# Mutating an antibody Fv against a GCN5-related N-acetyltransferase

The target is a GCN5-related N-acetyltransferase from Bacillota: MFHLTILDAICQLASEFTDTVGIGVGLNANYGKAQRLYVKHGFIPDGSGVWYRGCSLPVGAKAYNDDELALYFTKKL

The starting Fv, with heavy (HC) and light (LC) chains each numbered sequentially: VH: QVQLVQSGAEVKKPGASVKVSCKAFGYDFLYQAMHWVRQAPGQGLEWVGWISQKFGKTNYAQKFQGRVTMTRDTSISTAYMELSRLRSDDTAVYYCARPIGPDQGLDIWGQGTMVTVSS VL: DIQMTQSPSSVSASVGDRVTIACRASESVDDWLNWYQQRPGKAPQLLIYAASNLQSGVPSRFSGSGSGTDFTLTINSLQPEDFATYYCQQDLGREETFGGGTKLEIK

Predicted complex (target, then binder):
Amino acid sequence: MFHLTILDAICQLASEFTDTVGIGVGLNANYGKAQRLYVKHGFIPDGSGVWYRGCSLPVGAKAYNDDELALYFTKKL
Amino acid sequence: QVQLVQSGAEVKKPGASVKVSCKAFGYDFLYQAMHWVRQAPGQGLEWVGWISQKFGKTNYAQKFQGRVTMTRDTSISTAYMELSRLRSDDTAVYYCARPIGPDQGLDIWGQGTMVTVSS
Amino acid sequence: DIQMTQSPSSVSASVGDRVTIACRASESVDDWLNWYQQRPGKAPQLLIYAASNLQSGVPSRFSGSGSGTDFTLTINSLQPEDFATYYCQQDLGREETFGGGTKLEIK
Repeated sequence: MFHLTILDAICQLASEFTDTVGIGVGLNANYGKAQRLYVKHGFIPDGSGVWYRGCSLPVGAKAYNDDELALYFTKKL
Repeated sequence: QVQLVQSGAEVKKPGASVKVSCKAFGYDFLYQAMHWVRQAPGQGLEWVGWISQKFGKTNYAQKFQGRVTMTRDTSISTAYMELSRLRSDDTAVYYCARPIGPDQGLDIWGQGTMVTVSS
Repeated sequence: DIQMTQSPSSVSASVGDRVTIACRASESVDDWLNWYQQRPGKAPQLLIYAASNLQSGVPSRFSGSGSGTDFTLTINSLQPEDFATYYCQQDLGREETFGGGTKLEIK
């Protein structure tokens, strides 16, 4: 309830300035609730693939499943 | 060709700020981070941090947290590092450098920008 | 923070010699260890990444070995252009750190 109210307010405020809002989300299990929350609020992957430590992660490259392994989502407002 | 070109030398007084630029050529600026590394005269290399170009996420060495700000302008493929509240021991050459990827090290370096902090 | 210790701090050698430079991490960095060459007045250049992979364009007389905490850079058949300072760097930690450097002087 509390975090849903904040996310709705952020999106409503952002719609006054842009038609798209984006967020990066970690991929490890510690971010599972956040991932589900953002999908439920209409965020979808932005199509840029996986990122690690500020770089696009090439196909076949290695990374640790740590907090820097992320996927970026966007929502059309 | 892949190249990083930095702004010119700066002379500053203690307490001032300096902002160094690093313009990227010959690769897709958005998909690689930019690292900043400094080297005091006669000393070794010291990592300052990195910035993600597409998203603006930053990661600073603890030593510089609160004094360094890294930004970028994606429209001109340029990264910036600003260091505030300068002191004499901030005198160094400041390099920008890009990693090829997260595990491939820093393969392209700028020419360096000398920042001199003196009374 | 992961501290990187290089030894020796300097070395003198002759053209044709084999030179080794050691780098030790204060905790395991797996194979996330890079080596750089810096000639006087120039920016560093990447030689070796991920402990043992030779960067494109680097002569095959350079090699890297090790994993975990102990790493070695080897230069076989030293050439006059190898006069430089060499740095190791770990990039596993949140803060990346460099060794103190090893200055290679040619006799």

All structures and binding outcomes here are computed predictions, not measurements.

## Round 1: What does HC Phe55Tyr/LC Leu92Tyr do?

HC Phe55, in CDR-H2, lies against target Trp51 and Tyr72. LC Leu92, in CDR-L3, contacts target Tyr64 and hydrogen-bonds through its backbone to target Arg53.

Predicted affinity increases, and this becomes the parent sequence. Both tyrosines keep the old contacts, and HC Tyr55 adds hydrogen bonds to target Asp46 and Ser48. Its hydroxyl probably suits this polar edge of an aromatic patch, though either mutation could contribute.

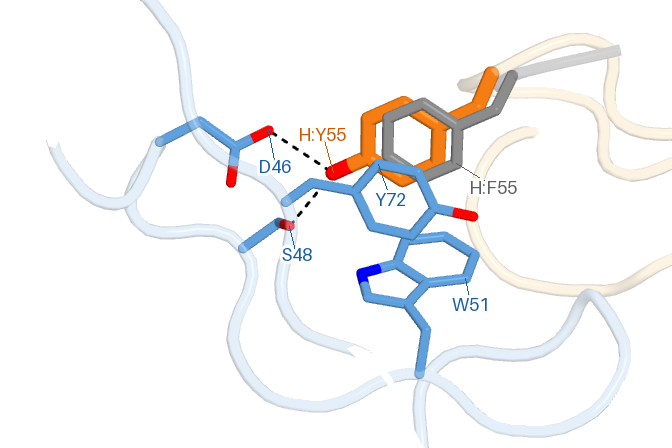
HC Phe55Tyr, old side chain gray and new orange, with target Asp46, Ser48, Trp51 and Tyr72 in blue. The close-ups each come from a single predicted structure, whose polar contacts are dashed; the description keeps to bonds found in a majority of the models.

## Round 2: How does HC Tyr55Phe/LC Gly93Ser fare?

HC Tyr55 bonds to target Asp46 and Ser48, while LC Gly93 grazes target Arg53. Computed binding goes down, so the parent sequence stays.

Phenylalanine keeps the aromatic packing without the hydrogen bonds, and serine adds little. Salt bridges appear from HC Lys54 to target Asp46 and LC Arg94 to target Glu68, but apparently cannot replace the hydroxyl.

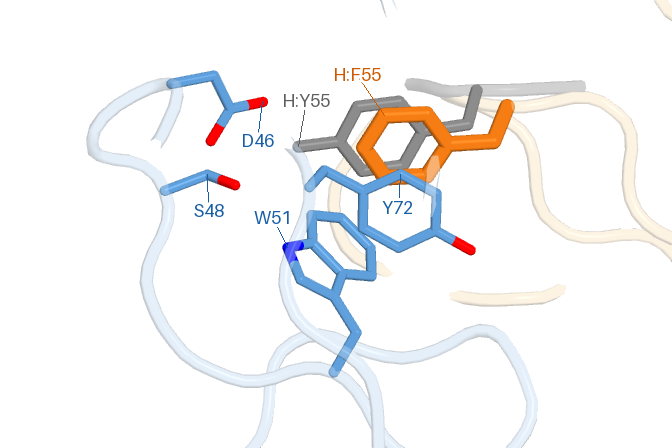
HC Tyr55Phe with target Asp46, Ser48, Trp51 and Tyr72.

## Round 3: What follows from HC Lys54Tyr/LC Arg94Lys?

HC Lys54 rests on target Trp51, and LC Arg94 skims target Arg53 and Glu68. The result is a large predicted loss, and the pair is dropped.

The complex cannot be modelled reliably, so contacts offer no explanation. A rigid ring may fit poorly where flexible lysine sits.

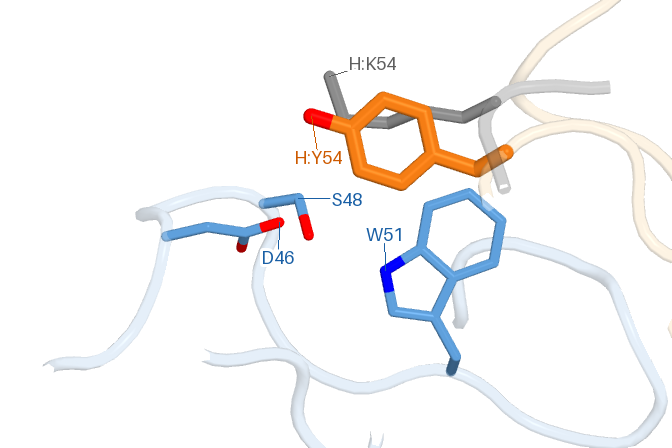
HC Lys54Tyr with target Asp46, Ser48 and Trp51.

## Round 4: What happens with HC Trp50Asn?

HC Trp50, in CDR-H2, presses against target Arg53 and Gly54. The modelled interaction gets weaker, so tryptophan stays.

Asparagine makes no lasting contact, and HC Tyr55 loses both hydrogen bonds and its hold on target Trp51, although HC Lys54 gains contacts. The broad indole probably both covers the target and positions the loop.

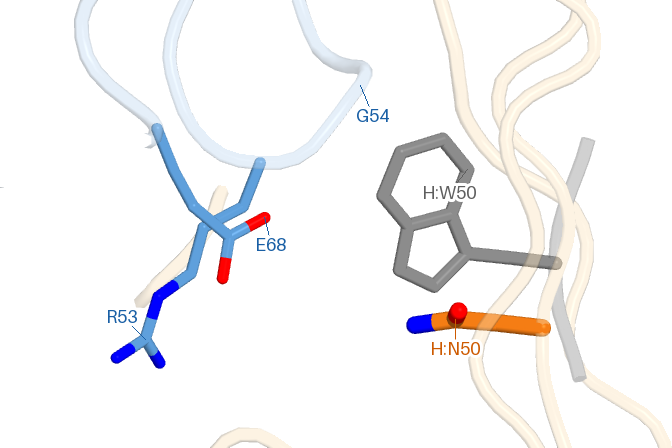
HC Trp50Asn with target Arg53, Gly54 and Glu68.

## Round 5: What does HC Leu30Phe/Tyr31Leu change?

In CDR-H1, Leu30 brushes target Trp51, while Tyr31 contacts target Trp51 and Ser56 and shares a backbone hydrogen bond with the latter. Predicted affinity is about the same, and the parent sequence stands.

HC Phe30 takes over target Trp51, and HC Leu31 holds target Ser56. HC Tyr55 loses its bonds to target Asp46 and Ser48, but HC Lys54 picks up both partners, perhaps compensating.

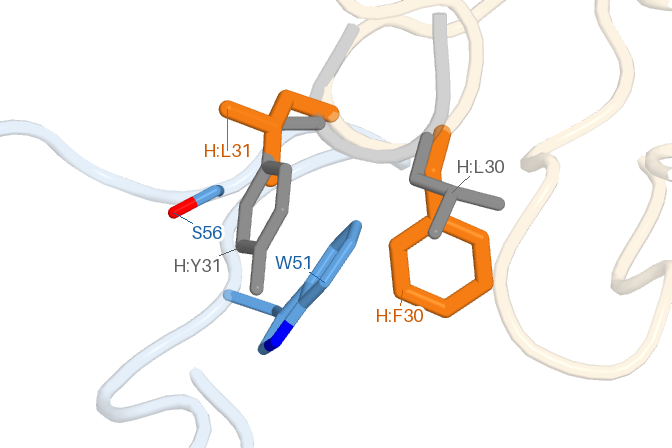
HC Leu30Phe/Tyr31Leu with target Trp51 and Ser56.

## Round 6: How does LC Asp91Tyr fare?

LC Asp91, in CDR-L3, makes a backbone hydrogen bond to target Arg53. The mutation is predicted to boost binding and joins the parent sequence.

That bond persists, and the new contacts arise in CDR-H3: HC Pro102 meets target Cys55, while HC Asp103 touches target Ala61 and bonds to the backbone of target Lys62. Tyrosine may act indirectly, settling the neighboring loop.

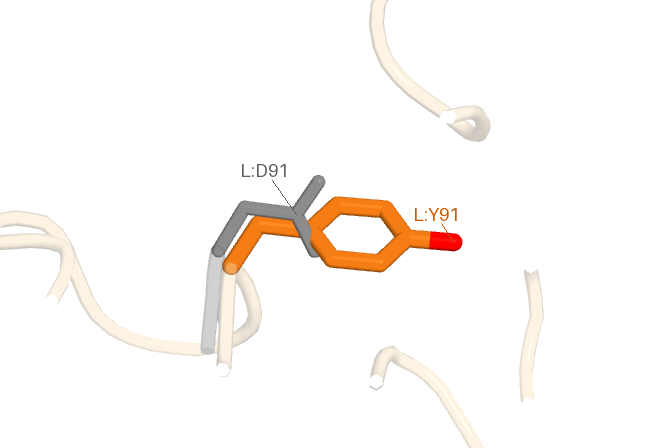
LC Asp91Tyr, with no target residue near enough to draw.

## Round 7: What comes of HC Pro102Arg/LC Arg94Asp?

HC Pro102 nestles among target Tyr52, Cys55 and Leu57, while LC Arg94 lightly touches target Arg53 and Glu68. Predicted affinity decreases sharply, and neither mutation is kept.

No dependable binding geometry emerges. Arginine may be too long and polar for proline's hydrophobic niche, and aspartate could repel target Glu68.

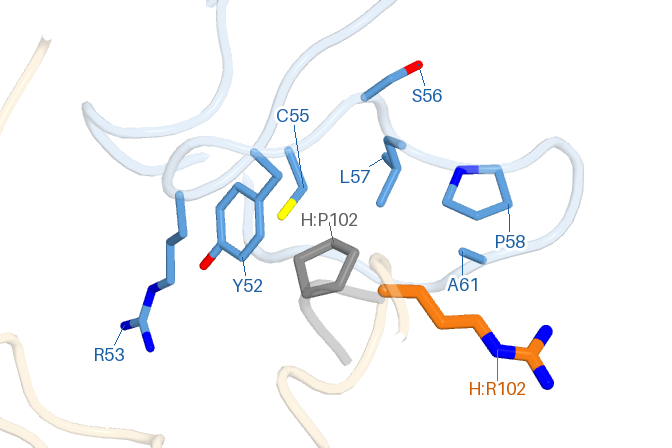
HC Pro102Arg with target Tyr52, Arg53, Cys55, Ser56, Leu57, Pro58 and Ala61.

## Round 8: What does HC Lys54Arg do?

HC Lys54 lies along target Trp51. Computed binding holds roughly level, so lysine remains.

Arginine preserves that contact and forms a salt bridge with target Asp46. Packing lost elsewhere, including HC Tyr31 on target Trp51 and HC Asp103 on target Ala61, may cancel the benefit.

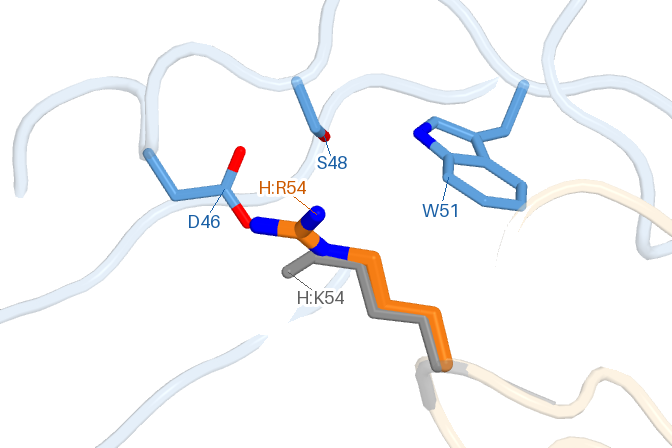
HC Lys54Arg with target Asp46, Ser48 and Trp51.

## Round 9: What happens with HC Tyr31Lys?

HC Tyr31 touches target Trp51 and Ser56. The modelled interaction is essentially unchanged, and the parent sequence stays.

Lysine retains the packing and backbone bond with target Ser56 but leaves Trp51, and LC Gly93 loses a backbone bond to target Arg53. The ring seems dispensable here.

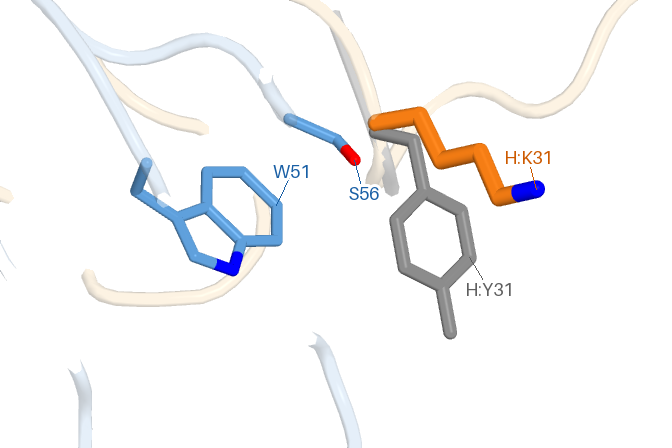
HC Tyr31Lys with target Trp51 and Ser56.

## Round 10: What is the effect of LC Gly93Tyr/Arg94Asn?

LC Gly93 bonds through its backbone to target Arg53, and LC Arg94 just reaches target Arg53 and Glu68. There is no clear predicted gain or loss, and neither is adopted.

LC Tyr93 gives up the bond, while LC Asn94 makes its own to target Arg53 and contacts Glu68, plausibly an even trade.

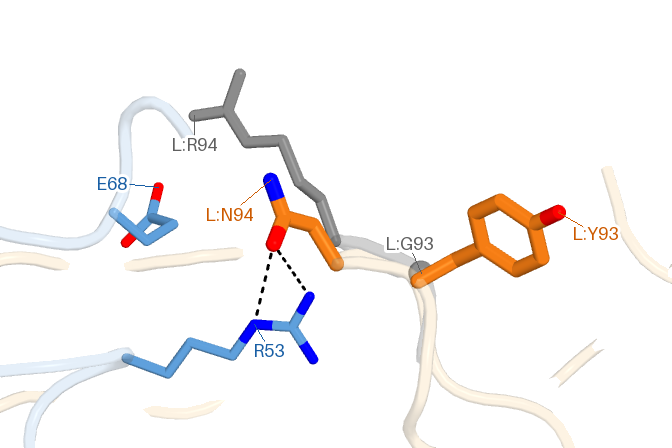
LC Gly93Tyr/Arg94Asn with target Arg53 and Glu68.

## Round 11: How does HC Tyr31Asp/Lys54Leu fare?

Both original residues contact target Trp51, and HC Tyr31 also holds target Ser56. Computed binding goes down steeply, and the pair is discarded.

Leucine still meets target Trp51, but aspartate keeps only the backbone bond. HC Tyr55 loses target Ser48 and Trp51. Thinner packing and a more negative surface near target Asp46 may both matter.

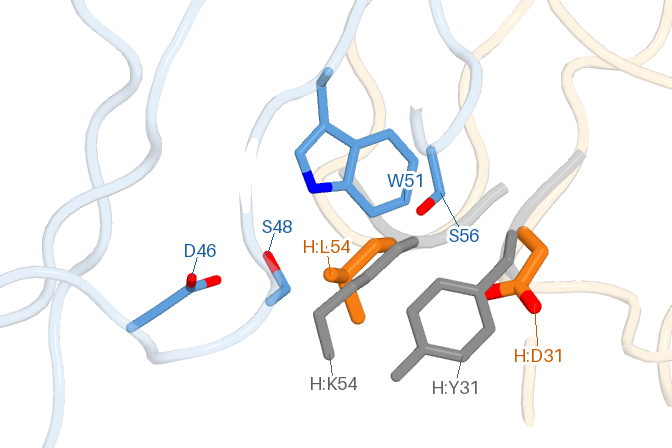
HC Tyr31Asp/Lys54Leu with target Asp46, Ser48, Trp51 and Ser56.

## Round 12: What does LC Gly93Ser do alone?

The backbone of LC Gly93 bonds to target Arg53. Predicted affinity hardly moves, and glycine stays.

Serine only grazes that arginine, so the bond seems to matter little. This also points to HC Tyr55Phe as the likelier cause of the loss in round 2.

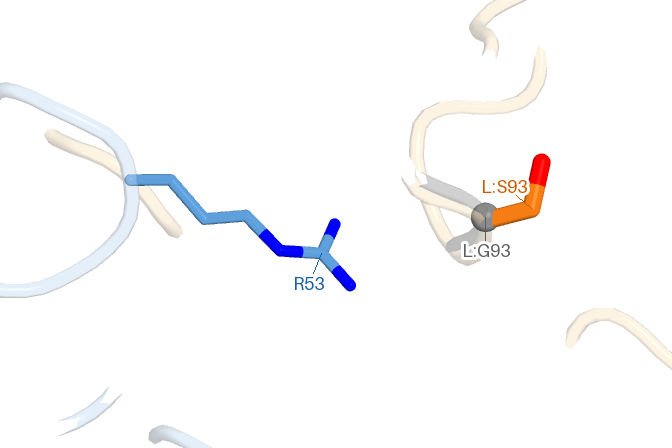
LC Gly93Ser with target Arg53.

## Round 13: What follows from HC Ala33Leu/LC Gly93Asp?

HC Ala33, in CDR-H1, sits against target Gly54, their backbones hydrogen-bonded, and LC Gly93 bonds to target Arg53. The pair is predicted to diminish binding greatly and is set aside.

The Fv has no trustworthy placement. Since LC position 93 tolerates serine and tyrosine, leucine crowding the close backbone approach is the likelier cause, though aspartate's charge could contribute.

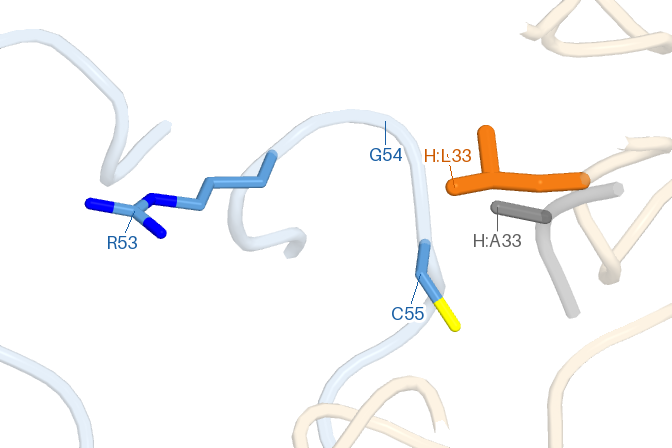
HC Ala33Leu with target Arg53, Gly54 and Cys55.

## Round 14: What does HC Lys57Glu/Pro102Leu change?

HC Lys57, in CDR-H2, brushes target Tyr72, and HC Pro102 contacts target Tyr52, Cys55 and Leu57. The modelled interaction gets weaker, leaving the parent sequence in place.

Glutamate hydrogen-bonds to target Tyr72, but leucine trades proline's partners for target Ala61, and HC Asp103 loses its Ala61 contact and Lys62 backbone bond on the target. Proline's compact, rigid ring probably shapes CDR-H3 for this surface.

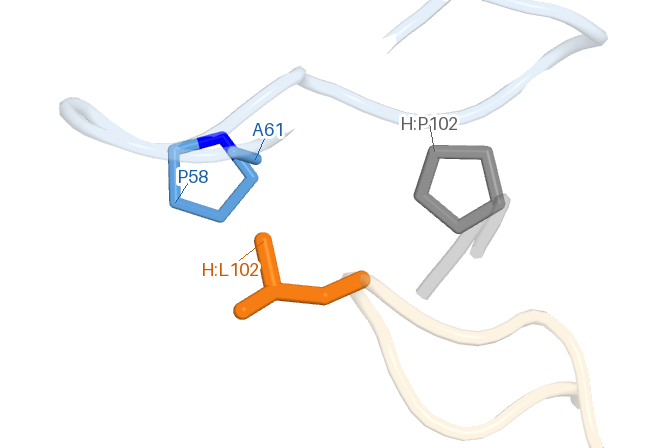
HC Pro102Leu with target Pro58 and Ala61, the old binder overlaid on the new pose.

## Round 15: What comes of HC Pro99Leu/Gly101Ser?

Both original CDR-H3 residues make only glancing contact with target Cys55. Computed binding goes up, and the pair enters the parent sequence.

HC Leu99 now rests against target Cys55, and HC Ser101 against target Pro58. Longer side chains plausibly fill spare room, though their separate contributions are unknown.

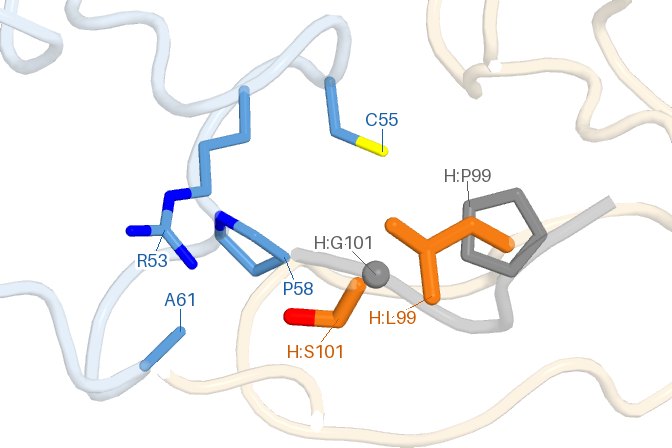
HC Pro99Leu/Gly101Ser with target Arg53, Cys55, Pro58 and Ala61.

## Round 16: What is the effect of HC Ala33His/Trp50His?

Both original residues lie against target Gly54, and HC Trp50 also covers target Arg53. A large predicted loss follows, and neither mutation is retained.

HC His33 bonds to the backbone of target Arg53, Gly54 and Cys55, but HC His50 finds no stable contact, and HC Tyr55 loses target Ser48 and Trp51. Extra hydrogen bonds apparently cannot make up for disturbed packing.

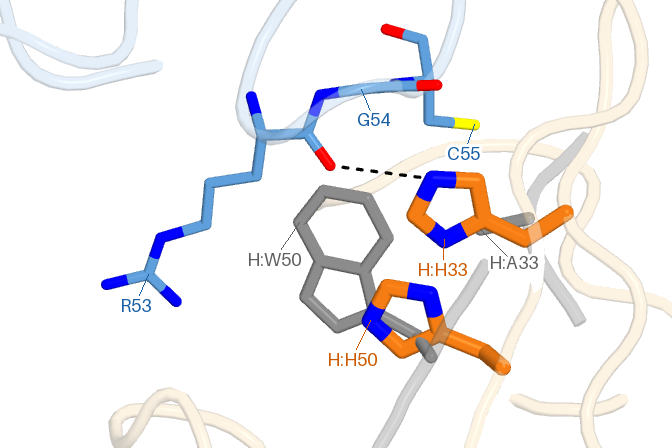
HC Ala33His/Trp50His with target Arg53, Gly54 and Cys55.

## Round 17: How does HC Tyr31Lys/Lys54Arg fare?

HC Tyr31 and Lys54 both touch target Trp51, and the tyrosine also holds target Ser56. Predicted affinity stays about level, and the parent sequence is kept.

HC Lys31 maintains the target Ser56 contacts, while HC Arg54 lies against target Ser48 and Trp51. Both seem to preserve enough packing, as they do singly.

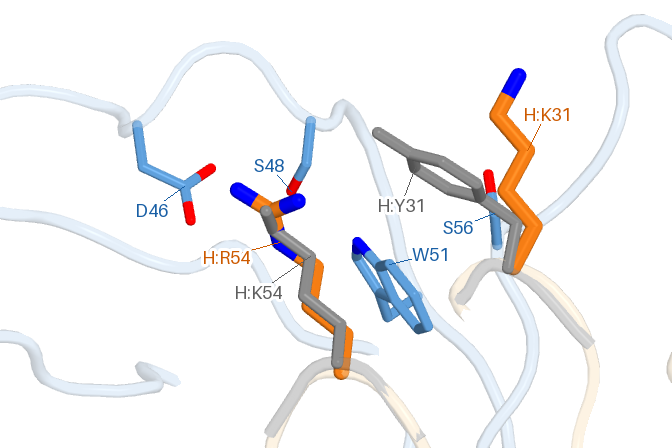
HC Tyr31Lys/Lys54Arg with target Asp46, Ser48, Trp51 and Ser56.

## What does this target want from a binder?

The best design, from round 15, carries HC Phe55Tyr/Pro99Leu/Gly101Ser and LC Asp91Tyr/Leu92Tyr. It shows a large predicted gain over the start, with an interface modelled at moderate confidence.

Its sequence: VH: QVQLVQSGAEVKKPGASVKVSCKAFGYDFLYQAMHWVRQAPGQGLEWVGWISQKYGKTNYAQKFQGRVTMTRDTSISTAYMELSRLRSDDTAVYYCARLISPDQGLDIWGQGTMVTVSS VL: DIQMTQSPSSVSASVGDRVTIACRASESVDDWLNWYQQRPGKAPQLLIYAASNLQSGVPSRFSGSGSGTDFTLTINSLQPEDFATYYCQQYYGREETFGGGTKLEIK

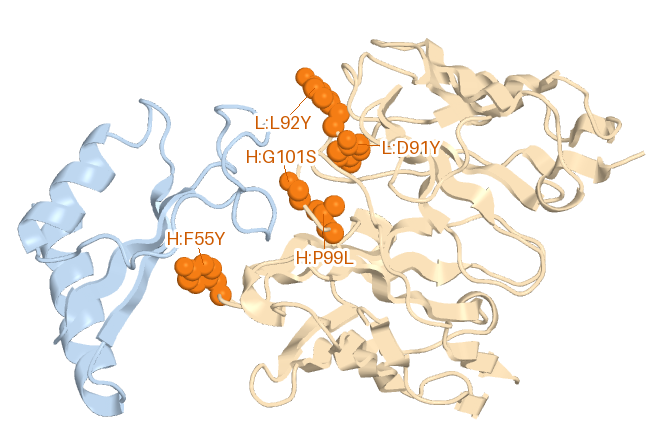
The final complex, target pale blue and binder pale orange, with mutated side chains as orange spheres.

The predictions favor a close fit around the target loop from Trp51 to Tyr64. They prefer small HC Ala33 and broad HC Trp50 at target Gly54, and HC Tyr55 for aromatic packing combined with hydrogen bonds to target Asp46 and Ser48. In CDR-H3, they favor Leu99 and Ser101 together, with Pro102 retained. Tyrosine is preferred at LC 91, while LC Asp30, Trp32 and Tyr92 engage target Tyr64.

There is latitude for lysine at HC 31, arginine at HC 54 and some neutral replacements at LC 93 and 94. The predictions disfavor shrinking HC Trp50 and, on evidence from paired mutations only, enlarging HC Ala33, replacing HC Pro102, removing the HC Tyr55 hydroxyl, putting aspartate at HC 31 or losing the positive charge at HC 54.